# Mutations in a minibinder against a DUF3828 domain-containing protein

The target was a DUF3828 domain-containing protein from Methylobacterium.

Target sequence: MKKTILALSLLGYGLAPALAADPGPEATVKKLYAEPHPNHSSVYSKRLQGLFDADAKQANGATGNLDFDYRLNGEPLKPDTVKNLTFKEATEGKDQAKVTVERKGGNGANVIVYDLVREDGGWRVSDAHAIGDRKWQLSTILKGESR

Starting binder sequence: QYPLLYYYLIYIEGGYKALRKQRDKYRFLLKNPELVNEEKKKEILDGYRELYEKALKSEYMKDVPEEELEEIRKEFEEMYKAVEEKLDELIKEQ

All structures and binding effects described here were predicted by a model, and experiments might show otherwise.

## p.Pro3Asp

Binder Pro3, which grazed target His37 and Asp69 from helix 1, became aspartate. The variant showed a predicted loss against the starting design, which remained the incumbent. Asp3 grazed only His37, the binder shifted, and its Tyr2, Leu4 and Tyr6 lost contacts with target Gly61, Pro76 and Asp67, respectively. Proline may have helped to shape the start of the helix.

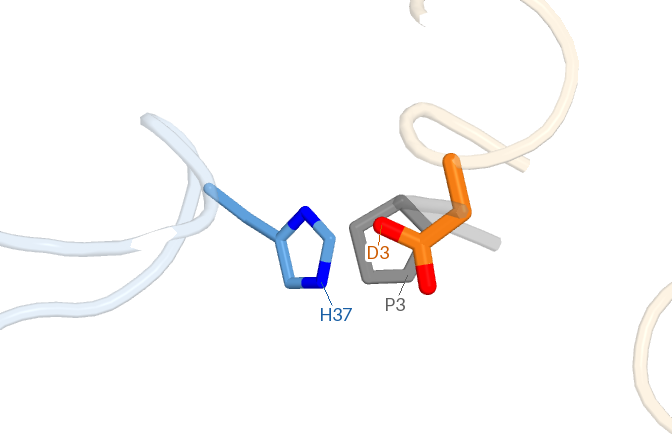
The p.Pro3Asp site near target His37, with the old binder laid onto the new pose (old side chain gray, new orange, target residues blue). Each close-up shows one of several predicted models, with close polar atoms joined by dashes; a bond that most other predictions lack is treated as absent in the text.

## p.Tyr7Ser

Serine replaced binder Tyr7, which lay against target Gly74, Glu75 and Pro76. Predicted binding was essentially unchanged, and the mutation was not kept. Ser7 retained only Pro76, where binder Tyr8 took over from Leu4, perhaps compensating for the missing ring.

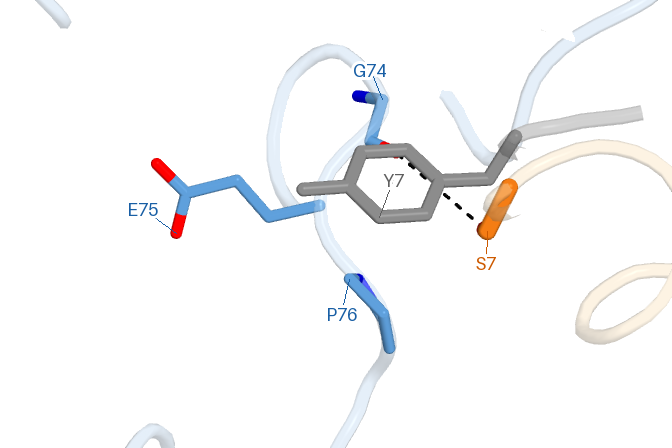
The p.Tyr7Ser site with target Gly74, Glu75 and Pro76.

## p.Ile10Lys

In helix 1, binder Ile10 had no lasting target contact and was mutated to lysine. A large predicted gain made this variant the incumbent. Lys10 also lacked a stable partner, but binder Tyr2 gained target Ala62, while binder Tyr6 exchanged packing against target Thr63 for Phe68 and hydrogen-bonded to Arg134. The benefit therefore appeared indirect.

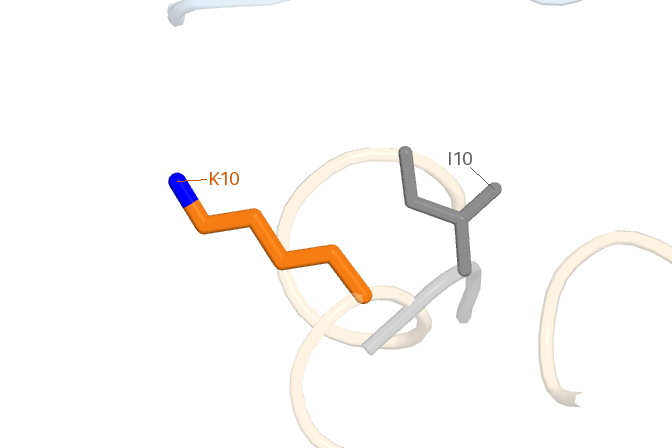
The p.Ile10Lys site, with no target residue close enough to draw.

## p.Tyr6Leu

Binder Tyr6, which rested against target Asp67 and Phe68 and hydrogen-bonded to Arg134, became leucine. The prediction hardly moved, and the incumbent stayed. Leu6 contacted target Thr63 and Asp67, suggesting that alternative packing could offset the lost ring and hydrogen bond.

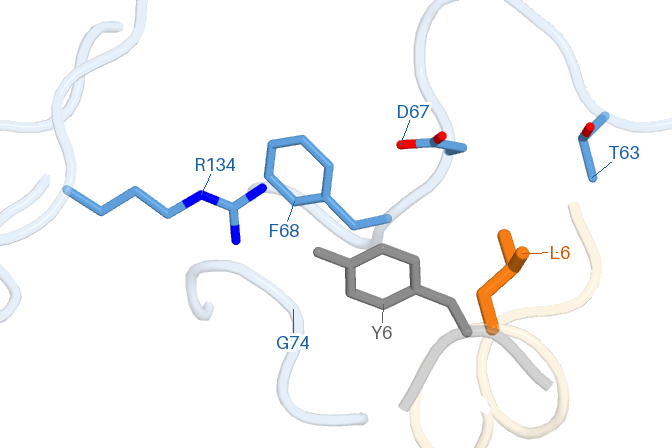
The p.Tyr6Leu site with target Thr63, Asp67, Phe68 and Arg134.

## p.Arg20Trp and p.Leu30Tyr

In binder helix 2, tryptophan replaced Arg20, which formed a salt bridge with target Asp67 near the like-charged Arg134, and tyrosine replaced Leu30, which touched target Asn60. The pair was rejected with a large predicted loss. The binder could not be placed reliably, leaving its contacts unknown. Lost charge pairing or added bulk may have mattered, but neither mutation was isolated.

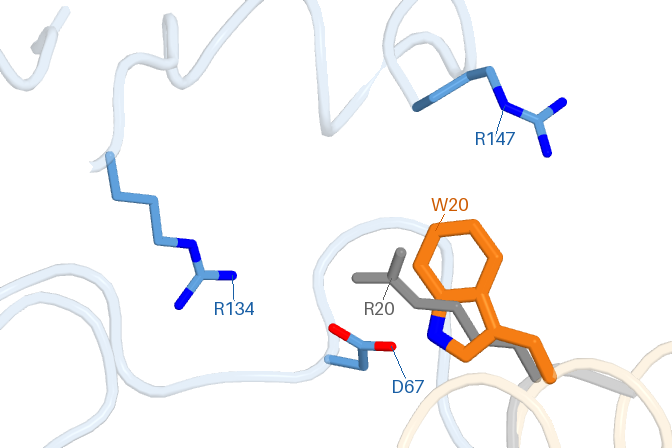
The p.Arg20Trp site, laid onto the earlier pose, with target Asp67, Arg134 and Arg147.

## p.Tyr6Met and p.Arg27Gln

Methionine replaced binder Tyr6, which contacted target Asp67, Phe68 and Arg134, and glutamine replaced binder Arg27, which hydrogen-bonded to target Gln58 and Asn65. A predicted loss followed. Met6 lay against Thr63 and Asp67 of the target, Gln27 bonded only to the Gln58 backbone, and binder Lys10 and Arg23 gained salt bridges to Asp67. Because leucine had been tolerated at position 6 with similar contacts, the missing Asn65 bond was a plausible, unproven cause.

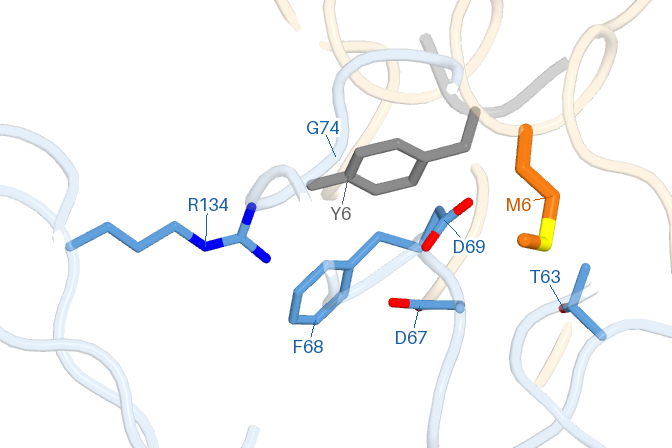
The p.Tyr6Met site with target Thr63, Asp67, Phe68 and Arg134.

## p.Gln1Met and p.Leu30Lys

The binder's terminal Gln1, which brushed target Ala62, became methionine, and its Leu30, against target Asn60, became lysine. Together they produced a predicted loss. Met1 reached target Pro38, Leu66 and Phe68, while Lys30 kept Asn60 and hydrogen-bonded to the target backbone at Gln58 and Ala59. These added contacts did not explain the result.

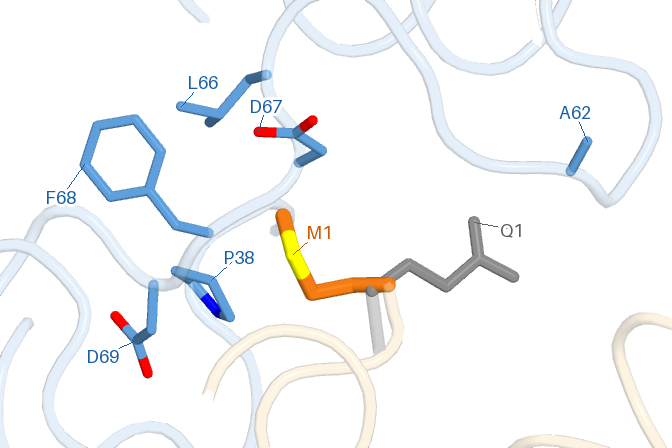
The p.Gln1Met site with target Pro38, Ala62, Leu66 and Phe68.

## p.Tyr26Thr

Threonine was substituted for binder Tyr26, which leaned from helix 2 against target Asn60 and Ala62 and hydrogen-bonded to the Asn60 backbone. The predicted loss was large, and no dependable binding arrangement emerged. Threonine was probably too short to supply either the ring's packing or its far-reaching hydroxyl.

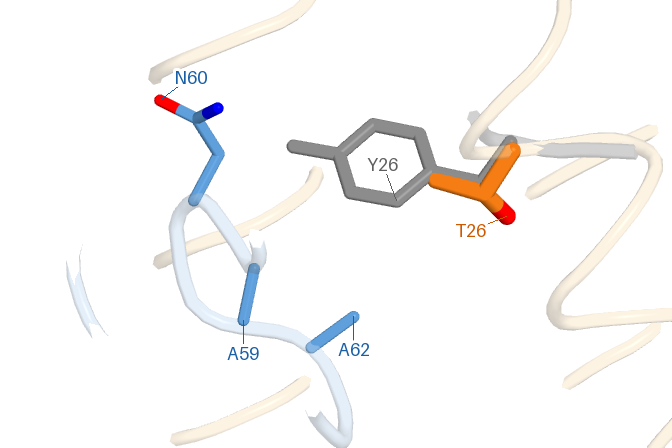
The p.Tyr26Thr site, laid onto the earlier pose, with target Ala59, Asn60 and Ala62.

## p.Arg27Leu and p.Ala82Ser

Binder Arg27, hydrogen-bonded to target Gln58 and Asn65, became leucine, while Ala82 in binder helix 4, against target Gly61, became serine. This variant suffered a large predicted loss. Leu27 touched only target Ala59, and Ser82 stayed against Gly61, but binder Tyr2 lost its Gly61 hydrogen bond. Leucine's inability to replace the arginine's bonds may have contributed, although serine could not be excluded.

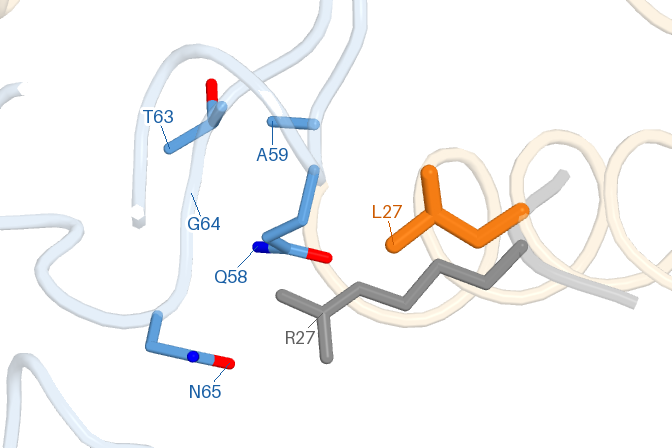
The p.Arg27Leu site with target Gln58, Ala59 and Asn65.

## p.Arg23Ala

In helix 2, binder Arg23 hydrogen-bonded to the backbone of target Gly64 and was shortened to alanine. The result was a large predicted loss. Ala23 touched target Thr63, and binder Tyr6 lost target Phe68 and Arg134. New contacts elsewhere apparently could not replace the arginine's hold on the loop backbone.

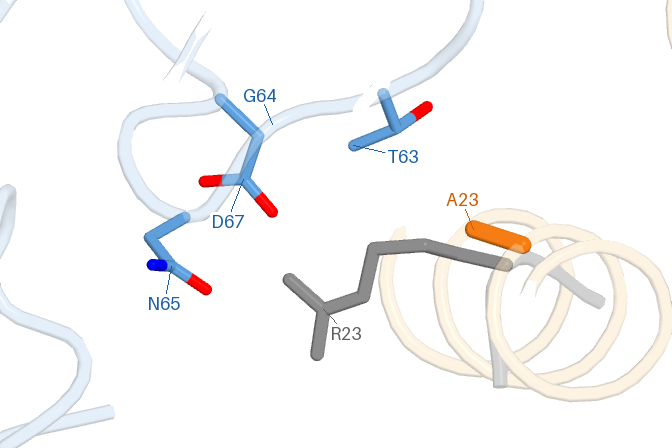
The p.Arg23Ala site with target Thr63, Gly64, Asn65 and Asp67.

## p.Tyr7Phe

Phenylalanine removed the hydroxyl of binder Tyr7, then lying against target Glu75 and Pro76. This brought a predicted loss. Phe7 kept both contacts, although binder Tyr6 lost its bond to target Arg134. The earlier tolerance of serine suggested a role for polarity, but no direct hydrogen bond from position 7 to the target supported this.

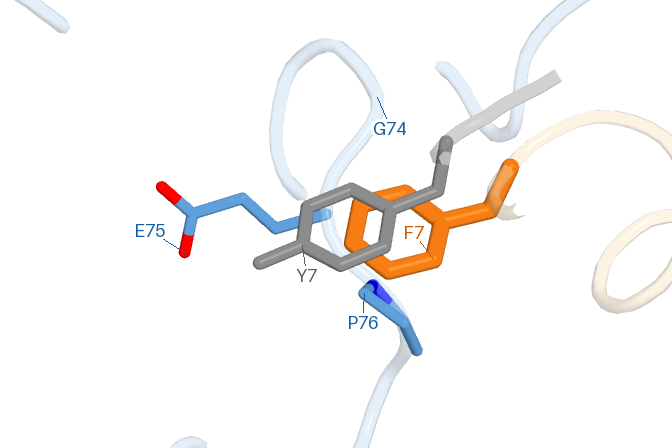
The p.Tyr7Phe site with target Gly74, Glu75 and Pro76.

## p.Lys17Glu and p.Leu56Ile

Binder Lys17 in helix 2 became glutamate, and Leu56 in helix 3 became isoleucine; neither had engaged the target consistently. With a predicted gain, the variant became the incumbent, retaining Lys10. Neither new residue made a lasting target contact, but binder Tyr16 now rested against target Asp67 and hydrogen-bonded to it and Arg147. Binder Arg20 also no longer sat near target Arg134. Helix 2 may have settled more favorably, though neither mutation could be credited alone.

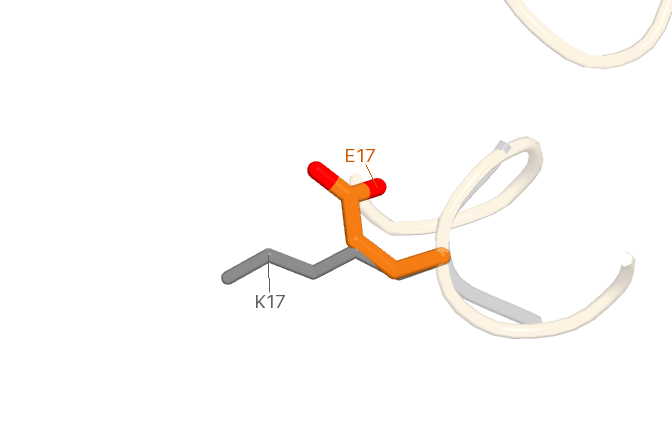
The p.Lys17Glu site, with no target residue close enough to draw.

## p.Pro3Leu

Leucine replaced binder Pro3, now in marginal contact with target Asp69. The variant registered a predicted loss. Leu3 only brushed target Pro76, and binder Tyr2 lost its hold on target Gly61 and Ala62. Both replacements of proline thus disturbed Tyr2, suggesting that the rigid ring positioned its neighbor.

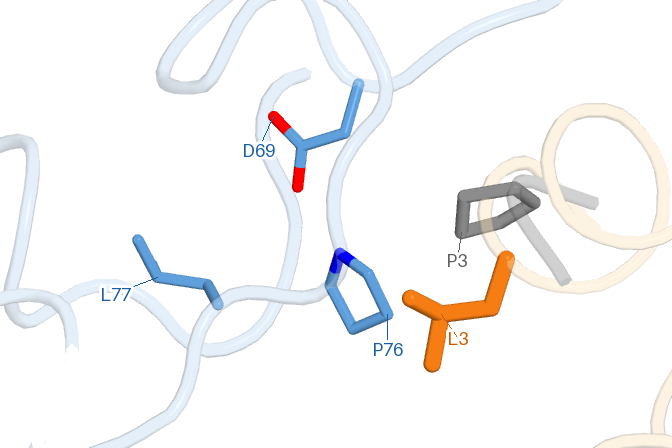
The p.Pro3Leu site with target Asp69, Pro76 and Leu77.

## p.Phe28Glu

Binder Phe28, a helix 2 residue without a persistent target contact, became glutamate. The mutation was predicted to be about neutral and was not carried forward. Glu28 likewise found no partner, consistent with a position outside the interface.

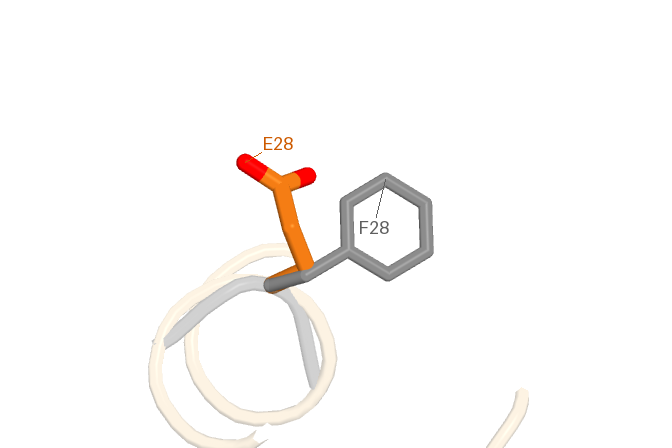
The p.Phe28Glu site, with no target residue close enough to draw.

## p.Arg27Tyr

Tyrosine replaced binder Arg27, which hydrogen-bonded to target Asn65 in the incumbent. A large predicted loss resulted. Tyr27 lay against target Gln58 and Ala59 and bonded to Gln58 and the Thr63 backbone, while binder Tyr16 lost target Arg147. Every variant lacking Arg27 gave up the Asn65 bond and fared worse, suggesting that this bond or the positive charge mattered.

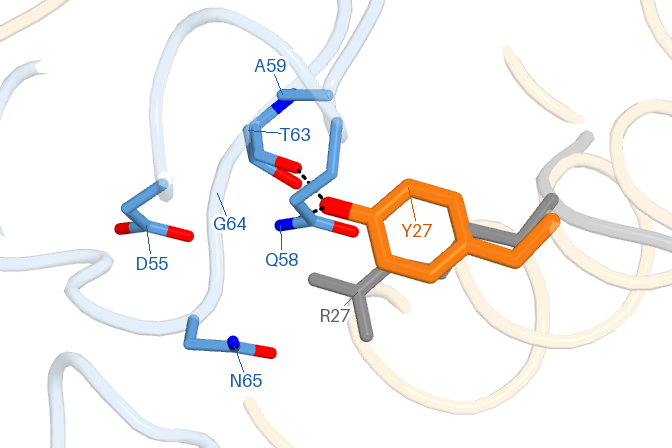
The p.Arg27Tyr site with target Gln58, Ala59, Thr63 and Asn65.

## p.Val83Ile

In helix 4, binder Val83 sat against target Ala62 and was enlarged to isoleucine. The outcome was a predicted loss. Ile83 kept that contact, but binder Tyr6 and Tyr16 lost their bonds to target Arg134 and Arg147, respectively. The extra carbon may have nudged a close-fitting interface out of register.

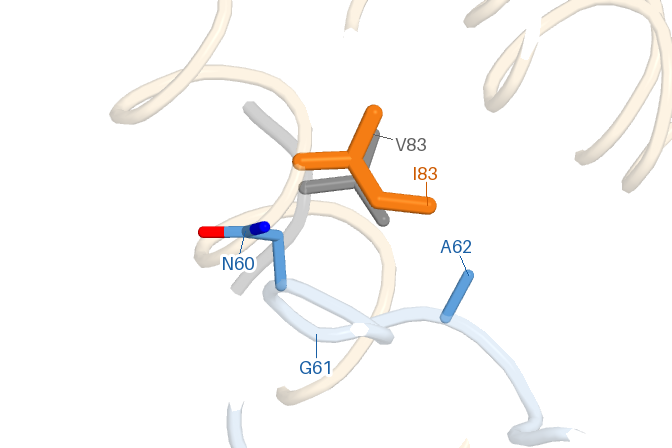
The p.Val83Ile site with target Asn60, Gly61 and Ala62.

## p.Tyr2Leu

Tyr2, in the binder's terminal loop, covered target Gly61, Ala62 and Thr63 and hydrogen-bonded to the Gly61 backbone. Mutating it to leucine caused a large predicted loss. Leu2 kept only Thr63, and binder Tyr16 lost target Asp67 and Arg147. The ring and hydroxyl probably anchored the binder in a way leucine could not.

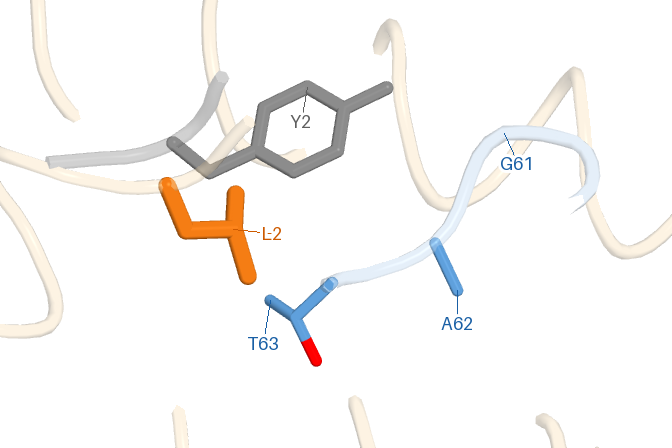
The p.Tyr2Leu site with target Gly61, Ala62 and Thr63.

## The design carrying p.Ile10Lys, p.Lys17Glu and p.Leu56Ile

The best design combined these mutations, with a large predicted gain over the start and a confidently modelled interface.

Final binder sequence: QYPLLYYYLKYIEGGYEALRKQRDKYRFLLKNPELVNEEKKKEILDGYRELYEKAIKSEYMKDVPEEELEEIRKEFEEMYKAVEEKLDELIKEQ

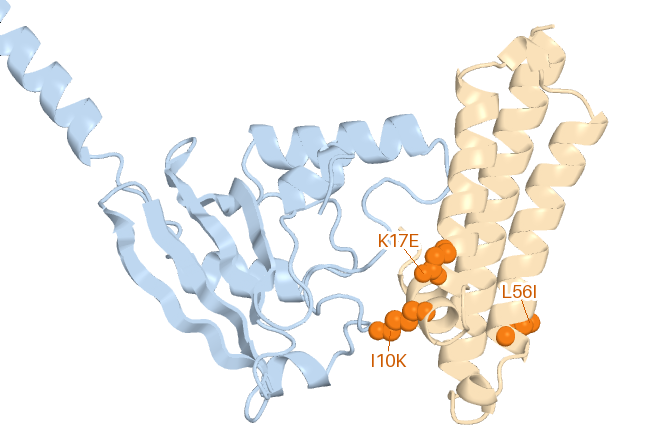
The final complex, with the target pale blue, the binder pale orange and side chains differing from the start as orange spheres.

The predictions favored a binder that gripped the target loop from Asn60 to Asn65. Tyrosines at binder positions 2 and 26 combined packing with backbone hydrogen bonds, arginines at 23 and 27 reached target Gly64 and Asn65, and the binder's compact Ala82 and Val83 fitted against target Gly61 and Ala62. Beyond this loop, binder Tyr16 engaged target Asp67 and Arg147, position 6 accepted tyrosine or leucine, and position 7 accepted tyrosine or serine beside target Pro76.

Predicted gains came from positions with little direct contact: binder Lys10, and Glu17 together with Ile56. The predictions disfavored replacing binder Pro3, enlarging Val83, placing phenylalanine at position 7, or exchanging the loop-binding tyrosines and arginines, even for residues that made additional contacts.